Nanobody design against a ribonuclease P protein

The target was the protein component of ribonuclease P, the enzyme that trims precursor tRNAs, from an unclassified member of the Nitrosomonadales.

Target sequence: MLREDGFDHVVHAENIADKYFKIFFVRNGRKNARLGIIAGKRTLPGAVQRNRVKRAIREAFRQHRIKAQQIDLVVMVRCADSTAAKSEELKTLFSRVEDRCANL

Starting nanobody: QVQLVESGGGLVQAGGSLRLSCAASESISNLKEMGWFRQAPGPEREFVATINLRTGTLYYRNSVKGRFTISRDNAKNTVYLQMNNMKPEDTAVYYCAARRPSPDLEGLLFKYWGQGTQVTVSS

Computed backbone of the complex, before any changes:
């Protein structure tokens, strides 16, 4: 069982996006949220940059109430400009995901 | 690297049908997932339908459910998209896409793409 197998269903589900990130999401039957991160080499060629963005996404997720929601998420990095910490953009996107999931 | 070749695109009247084919240059048993994306003027490529070749799971965009059917023929290394009851909003360039198994989440990205085939639905 590959780690990607745990998120196949998520990347085929609904998504929202801004300039920096796309978030795929779907309700789960678990107690808490699960987070997957795609920071591809084509978008971010440098390993240091990819790790920095992944850490920023994980920290924003950890600080947001969405971590306790019954939602599976995959955050995909869309552009190289996302190497700077974008915590407010991530908070906004996570709140939008919560709103979408509360409505259906 | 796997090569993907689409065929079957063209012009169809609204309500009509087309069948797209995508032949892979290697056994599709070596691939994780294959299917179809489309691009109309403006937005990025959108998911249409895919099949997970390991589990048999089928995925469809909501707007095509009940009208489009994805299927495979392992012997011919080919995936098909049967498009019925077509609508003007289905007009797009349709791309075959594939991905391989990967231990990390980058494997969720479709990395192999065909050249695209134009599908035009006239009203």
């Amino acid at each position: 069982m590959l780690r990607e197998d745990g998120f196949d269903h998520v990347v085929h589900a609904e998504n929202i996006a801004d300039k920096y990130f796309k978030i795929f999401f779907v309700r789960n039957g678990r107690k808490n949220a699960r987070l997957g991160i795609i920071a591809g080499k084509r978008t971010l060629p440098g390993a240091v940059q990819r790790n920095r963005v992944k850490r920023a996404i994980r920290e924003a997720f950890r600080q947001h109430r969405i971590k306790a929601q019954q939602i599976d998420l995959v955050v995909m990095v869309r552009c190289a400009d996302s190497t700077a910490a974008k915590s407010e953009e991530l908070k906004t996107l996570f709140s939008r995901v919560e709103d979408r999931c509360a409505n259906l | 690297q796997v090569q993907l070749v689409e065929s079957g695109g063209g012009l169809v009247q609204a309500g009509g049908s087309l069948r797209l084919s995508c032949a892979a240059s290697e056994s599709i048993s070596n691939l994780k997932e294959m299917g179809w994306f489309r691009q109309a003027p403006g937005p990025e490529r959108e998911f249409v339908a895919t099949i997970n070749l390991r589990t048999g799971t089928l995925y469809y965009r909501n707007s095509v459910k009940g009208r489009f059917t994805i299927s495979r023929d392992n012997a011919k290394n080919t995936v098909y998209l049967q498009m019925n009851n077509m609508k003007p909003e289905d007009t797009a360039v349709y791309y075959c896409a594939a991905r391989r198994p990967s231990p990390d989440l980058e494997g969720l990205l479709f990395k192999y793409w065909g050249q695209g085939t134009q599908v035009t639905v006239s009203s």

The site ran along the target's N-terminal helix, from R3 to H12, and extended onto strand residues K22, G36, I37, I38 and M76, with K54 and the loop residues L2, A39, G40 and R78 also taking part. Every structure and every effect on binding described here came from computation, with nothing measured in an experiment.

In the starting model, binder K32 and R99 formed salt bridges with the helix's acidic residues, while binder E33, F47, T50 and Y59 gathered around target H12. L105, L108 and L109 in CDR3 supplied hydrophobic packing, and framework E44 paired with target K22 and R78. Each trial edited the working design, meaning the best nanobody up to that point. Residues are numbered sequentially, without an antibody numbering scheme.

Trial 1, K32->R + Y59->V, was predicted to destabilize the complex severely. Binder K32 in CDR1 had bridged to target E4 and D5, and Y59 in CDR2 had rested against target H12. The variant could not be placed reliably, so its contacts were unknown. Arginine retains the positive charge, which made the loss of the aromatic ring the likelier cause, though neither edit was tested alone.

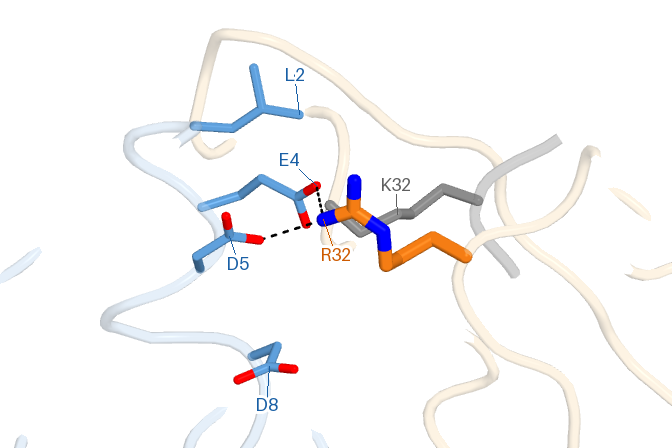
Binder K32->R near target L2, E4, D5 and D8, with the old side chain gray, the new one orange and target residues blue. Each close-up shows one of several predicted models, with close polar atoms joined by dashes; the description keeps to bonds found in a majority of the models.

In trial 2, K32->V + G107->R, predicted affinity decreased sharply. Valine could not keep the salt bridges to target E4 and D5, while arginine put a long side chain at a CDR3 glycine that had only grazed target E4. No dependable bound structure emerged. Lost charge pairing, crowding and reduced loop flexibility were all plausible reasons.

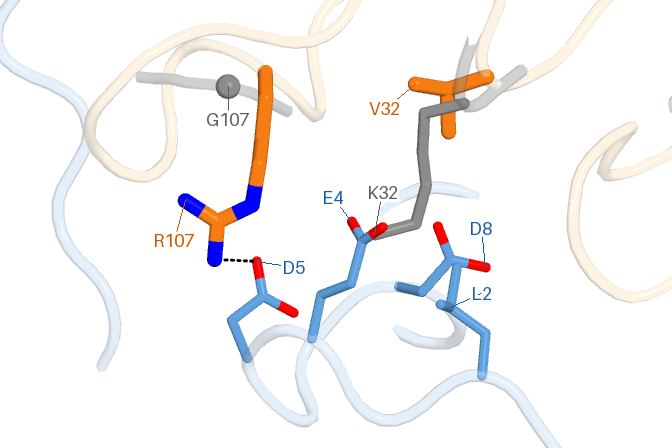
Binder K32->V + G107->R, shown with target L2, E4, D5 and D8.

Trial 3, L105->V + L108->S, was expected to hurt binding greatly. In CDR3, L105 had lain against target R3, E4, F7 and G36, and L108 against target E4, F7, D8, V11 and I38. Shortening one leucine and making the other small and polar probably stripped away much of the packing between helix and strand, although the model was too uncertain to show it.

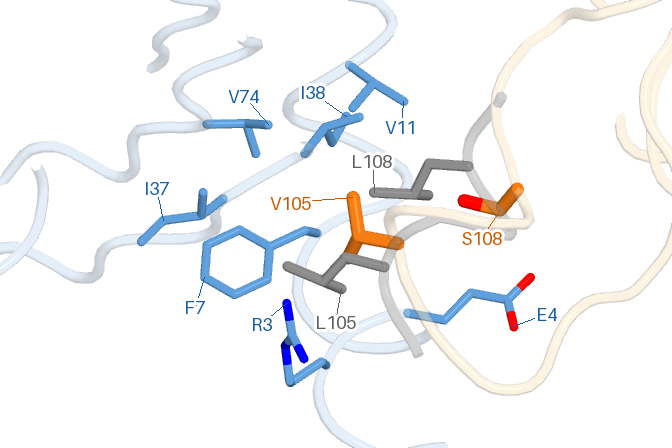
Binder L105->V + L108->S among target R3, E4, F7, V11, I37, I38 and V74.

With I28->L + R99->K in trial 4, predicted binding was reduced. Position 28 in CDR1 had no consistent target contact with either side chain. R99 in CDR3 had bridged to both target E4 and D8, whereas lysine only brushed target D8, V11 and H12. Binder K32 picked up a bridge to D8, but binder F47 and T50 lost their hold on H12. Positive charge alone seemed insufficient at 99, perhaps because arginine's broad guanidinium group spans neighboring carboxylates more easily.

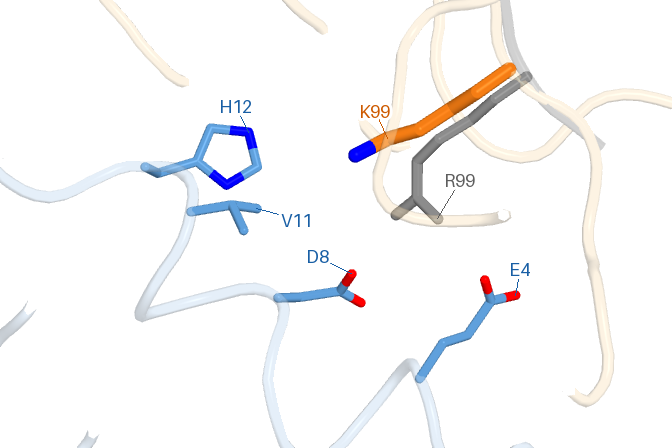
Binder R99->K beside target E4, D8, V11 and H12.

Trial 5, Y59->V + S102->Y, was predicted to diminish binding substantially, and gave no trustworthy binding geometry. Valine again removed the ring that met target H12. S102 in CDR3 had made a backbone hydrogen bond with target E4, which a bulky tyrosine might have disturbed by shifting the loop. The repeat cast suspicion on Y59->V without isolating it.

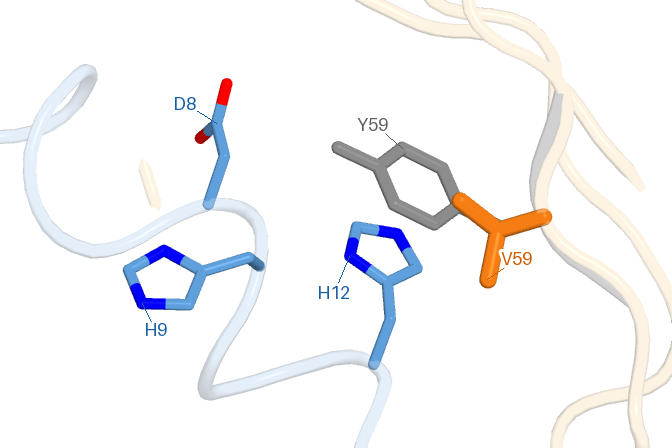
Binder Y59->V with target D8, H9 and H12, the variant overlaid on the earlier design's pose.

For trial 6, R99->F + P101->Y, predicted affinity decreased steeply. Phenylalanine had no charge to replace the bridges from binder R99 to target E4 and D8, and tyrosine added bulk where P101 in CDR3 had only skimmed target L2 and E4. The new contacts could not be established, but a nonpolar ring seemed a poor partner for the acidic face of the helix.

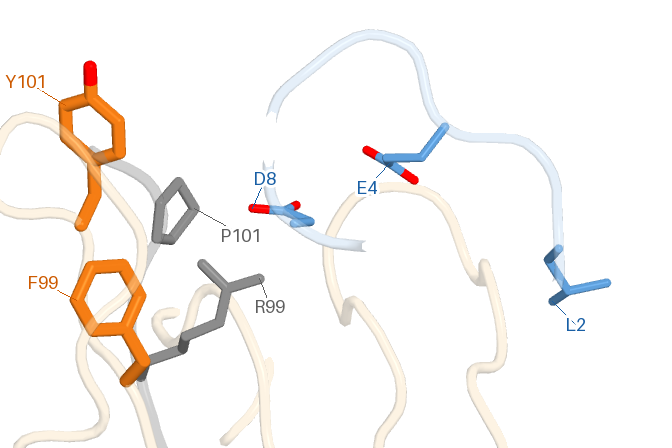
Binder R99->F + P101->Y near target L2, E4 and D8.

Trial 7, P101->S, was predicted to stabilize the complex, and the variant became the working design. Serine touched target L2 and E4 as lightly as proline had, and binder L108 lost its packing against target F7. The contacts therefore did not explain the gain. Freeing the backbone from proline's ring was one possible reason.

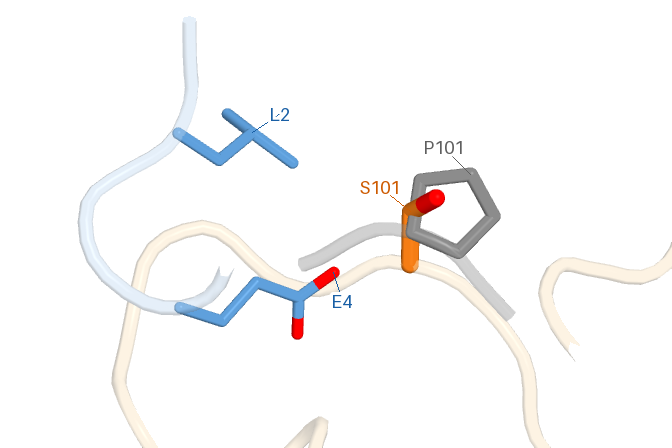
Binder P101->S alongside target L2 and E4.

In trial 8, S101->Y + G107->R, predicted binding was greatly reduced. Binder S101 had made only glancing contact with target L2 and E4, as had G107 with E4, and the variant had no reliable placement. Each substitution had now appeared in two unfavorable pairs, suggesting limited room for large side chains in this part of CDR3, even for a positive one near an acidic target residue.

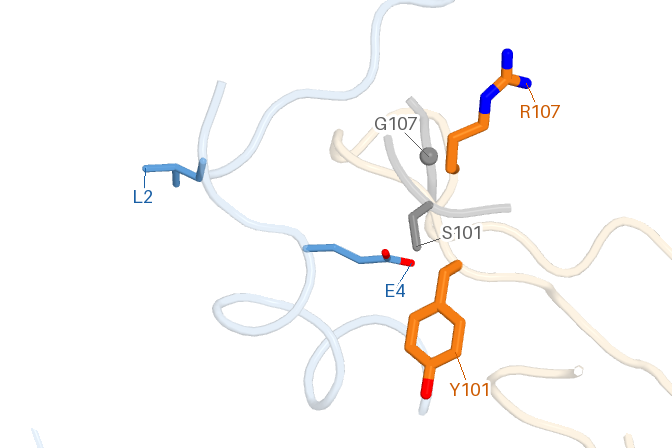
Binder S101->Y + G107->R, shown with target L2 and E4.

Trial 9, S101->N + E106->R, was expected to hurt binding. Asparagine packed against target L2, closer than serine had come. E106 in CDR3, which in the starting model had met target G40 and hydrogen-bonded to the backbone of target K41, gave way to an arginine lying along target A39, G40 and K41. That put its positive charge near target K41 and R50, and repulsion may have outweighed the added packing. Elsewhere, binder Y59 lost its contacts with target D8, while binder L108 gained packing against target F7 and D8.

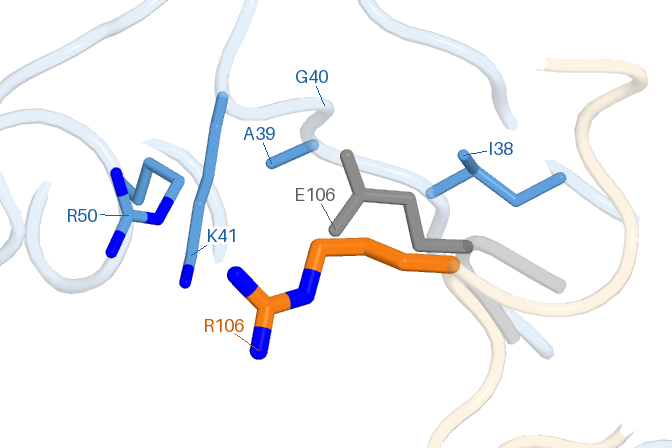
Binder E106->R beside target I38, A39, G40, K41 and R50.

With K32->R + L108->F in trial 10, predicted affinity increased, and both edits were carried forward. Binder R32 kept the salt bridges to target E4 and D5 and added packing against E4. Binder L108 had been touching target E4, V11 and I38, and phenylalanine reached target F7 and D8 as well. Binder E106 gained contacts with target I38 and the A39 backbone, while binder N52 lost its hydrogen bond to target D8. The larger ring plausibly filled the hydrophobic patch better, but the gain could be credited only to the pair.

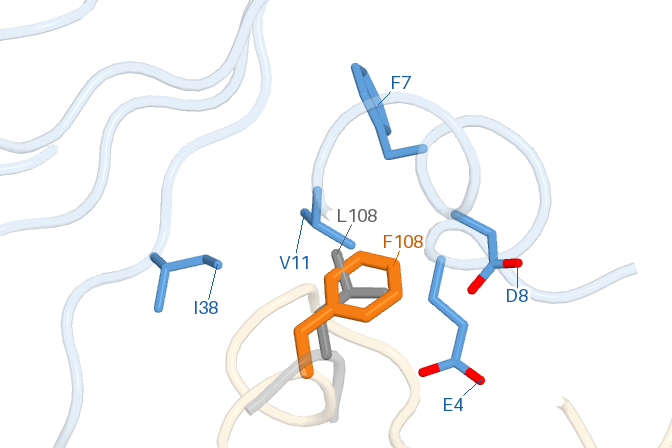
Binder L108->F among target E4, F7, D8, V11 and I38.

Trial 11, L105->V, was predicted to destabilize the complex strongly. Leucine had been nestled against target R3, E4, F7, G36 and I37, and with valine the model found no convincing way to dock. This isolated one edit from trial 3 and showed that hydrophobicity was not enough here. Valine is shorter and branches next to the backbone, so it probably could not reach the same surface.

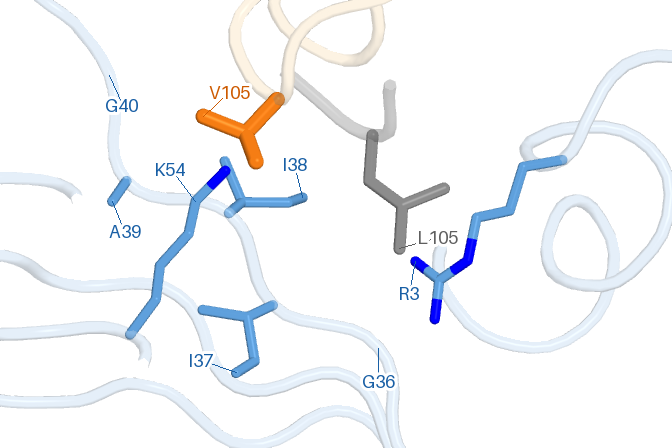
Binder L105->V overlaid on the earlier design's pose, with target R3, G36, I37, I38, A39, G40 and K54.

Trial 12, L53->F + S101->P, was predicted to boost binding and gave the next working design. Position 53 in CDR2 had no persistent target contact before or after, and the restored proline gave up serine's faint contact with target L2 and E4. Larger changes lay elsewhere: binder N52 regained its hydrogen bond to target D8, R54 packed against target L2, and Y59 reached target H9. Binder R32 lost its bridge to target D5, and L105 its packing against target E4. Phenylalanine may have repositioned CDR2 indirectly, but it was never tried alone. Since this pair reversed trial 7, serine at 101 was evidently dispensable.

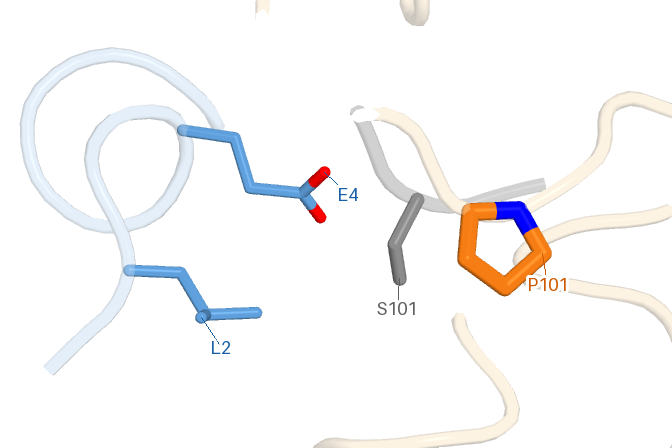
Binder S101->P near target L2 and E4.

In trial 13, Y59->W + R99->W, predicted affinity decreased by a wide margin. Binder Y59 had been hydrogen-bonding to target D8 and packing against D8, H9 and H12, while R99 bridged target E4 and D8. The tryptophans removed both the hydroxyl and the charge and added bulk beside the helix, which may be why no credible complex was obtained.

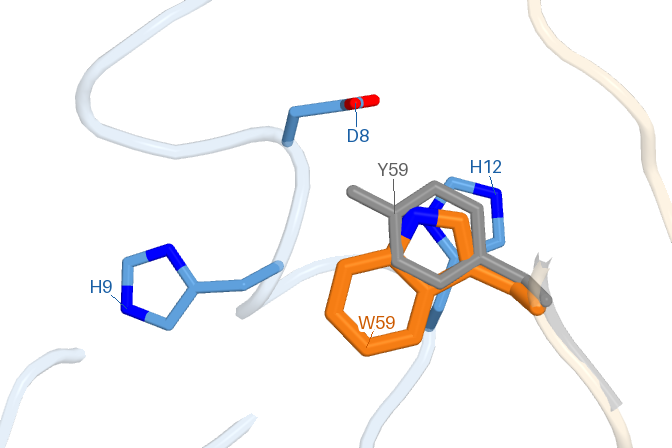
Binder Y59->W with target D8, H9 and H12, the variant superimposed on the earlier design's pose.

Trial 14, N52->G + F108->R, was expected to hurt binding badly, and its bound orientation remained unresolved. Glycine removed the CDR2 side chain at a position that had hydrogen-bonded to target D8. Arginine replaced the ring that had covered target F7, V11 and I38. Despite the nearby target E4 and D8, a charge was probably costly to bury against those nonpolar residues.

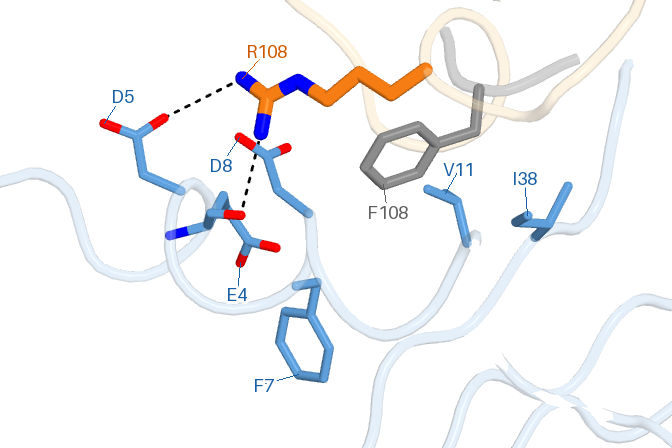
Binder F108->R among target E4, D5, F7, D8, V11 and I38.

After E33->S + Y59->S in trial 15, predicted binding was heavily reduced. E33 in CDR1 had sat close to the like charge of target D8, but had also hydrogen-bonded to target H12, against which binder Y59 packed. The variant could not be positioned with confidence. Any relief from repulsion was apparently outweighed by shortening two of the side chains around that histidine.

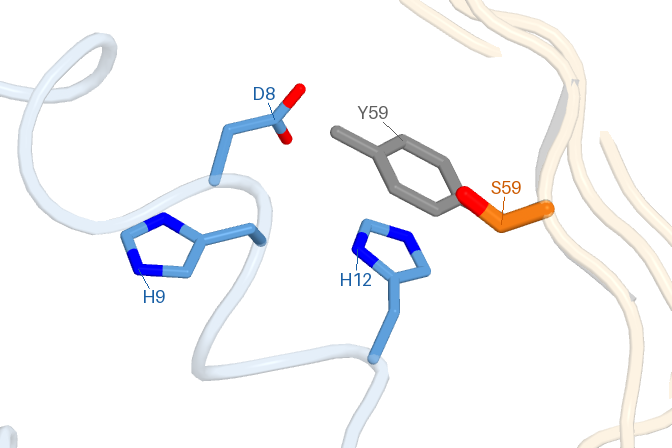
Binder Y59->S laid over the earlier design's pose, beside target D8, H9 and H12.

Trial 16, L105->F, was predicted to diminish binding. Leucine had contacted target R3, F7 and G36; phenylalanine kept F7 and G36, left R3, and added E4, I37 and I38. Binder R32 and R54 gained contacts with target D5, but binder E44 lost its bridge to target K22 and R54 came away from target L2. The ring may have wedged the nanobody into a less favorable position, so touching more residues did not mean a better fit.

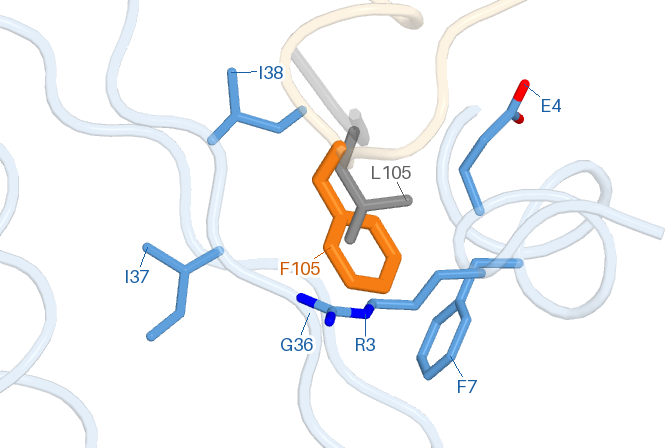
Binder L105->F with target R3, E4, F7, G36, I37 and I38.

Trial 17, Y59->P + E106->D, was predicted to destabilize the complex greatly. Proline still met target H12 but lost tyrosine's contacts with target D8 and H9. Aspartate kept the hydrogen bond to the backbone of target A39, yet lost glutamate's packing against target I38 and its salt bridge to target K54. Binder R99 also lost its bridge to target D8, although L105 regained contact with target E4. Both replacements appeared too short to keep the full set of interactions.

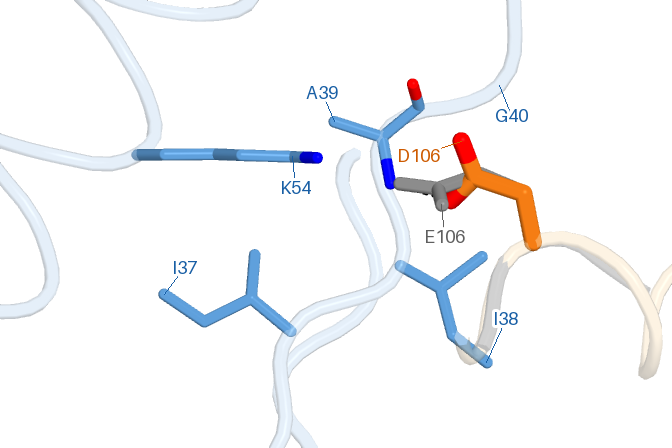
Binder E106->D beside target I37, I38, A39, G40 and K54.

The best design overall came from trial 12. It carried K32->R + L53->F + L108->F, with position 101 back at proline, and its predicted binding was greatly improved over the start.

Final nanobody: QVQLVESGGGLVQAGGSLRLSCAASESISNLREMGWFRQAPGPEREFVATINFRTGTLYYRNSVKGRFTISRDNAKNTVYLQMNNMKPEDTAVYYCAARRPSPDLEGFLFKYWGQGTQVTVSS

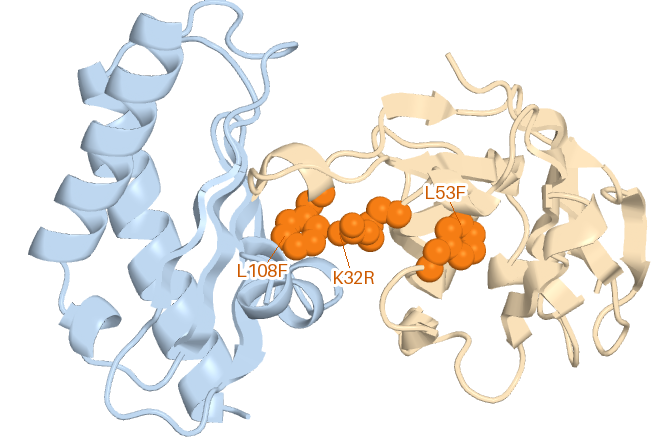
The whole final complex, with the target pale blue, the binder pale orange and the side chains changed from the start as orange spheres.

Against this target, the predictions favored a hydrophobic CDR3 center with closely matched shapes: leucine at binder 105 against target F7 and G36, phenylalanine at 108 over target F7, V11 and I38, and L109 beside I38. Around it, they favored arginines at binder 32 and 99 facing the acidic helix, tyrosine at 59 spanning target D8, H9 and H12, and glutamate at 106 reaching target A39 and K54. The best design also kept binder E33, F47 and T50 around target H12, N52 on target D8, R54 on target L2 and D5, and E44 paired with target K22 and R78.

The clearest things to avoid were valine and phenylalanine at binder 105, each tested alone. Paired edits argued more tentatively against replacing binder Y59 or R99, putting serine or arginine at 108, shortening or reversing the charge of E106, and introducing tyrosine at 101 or arginine at 107.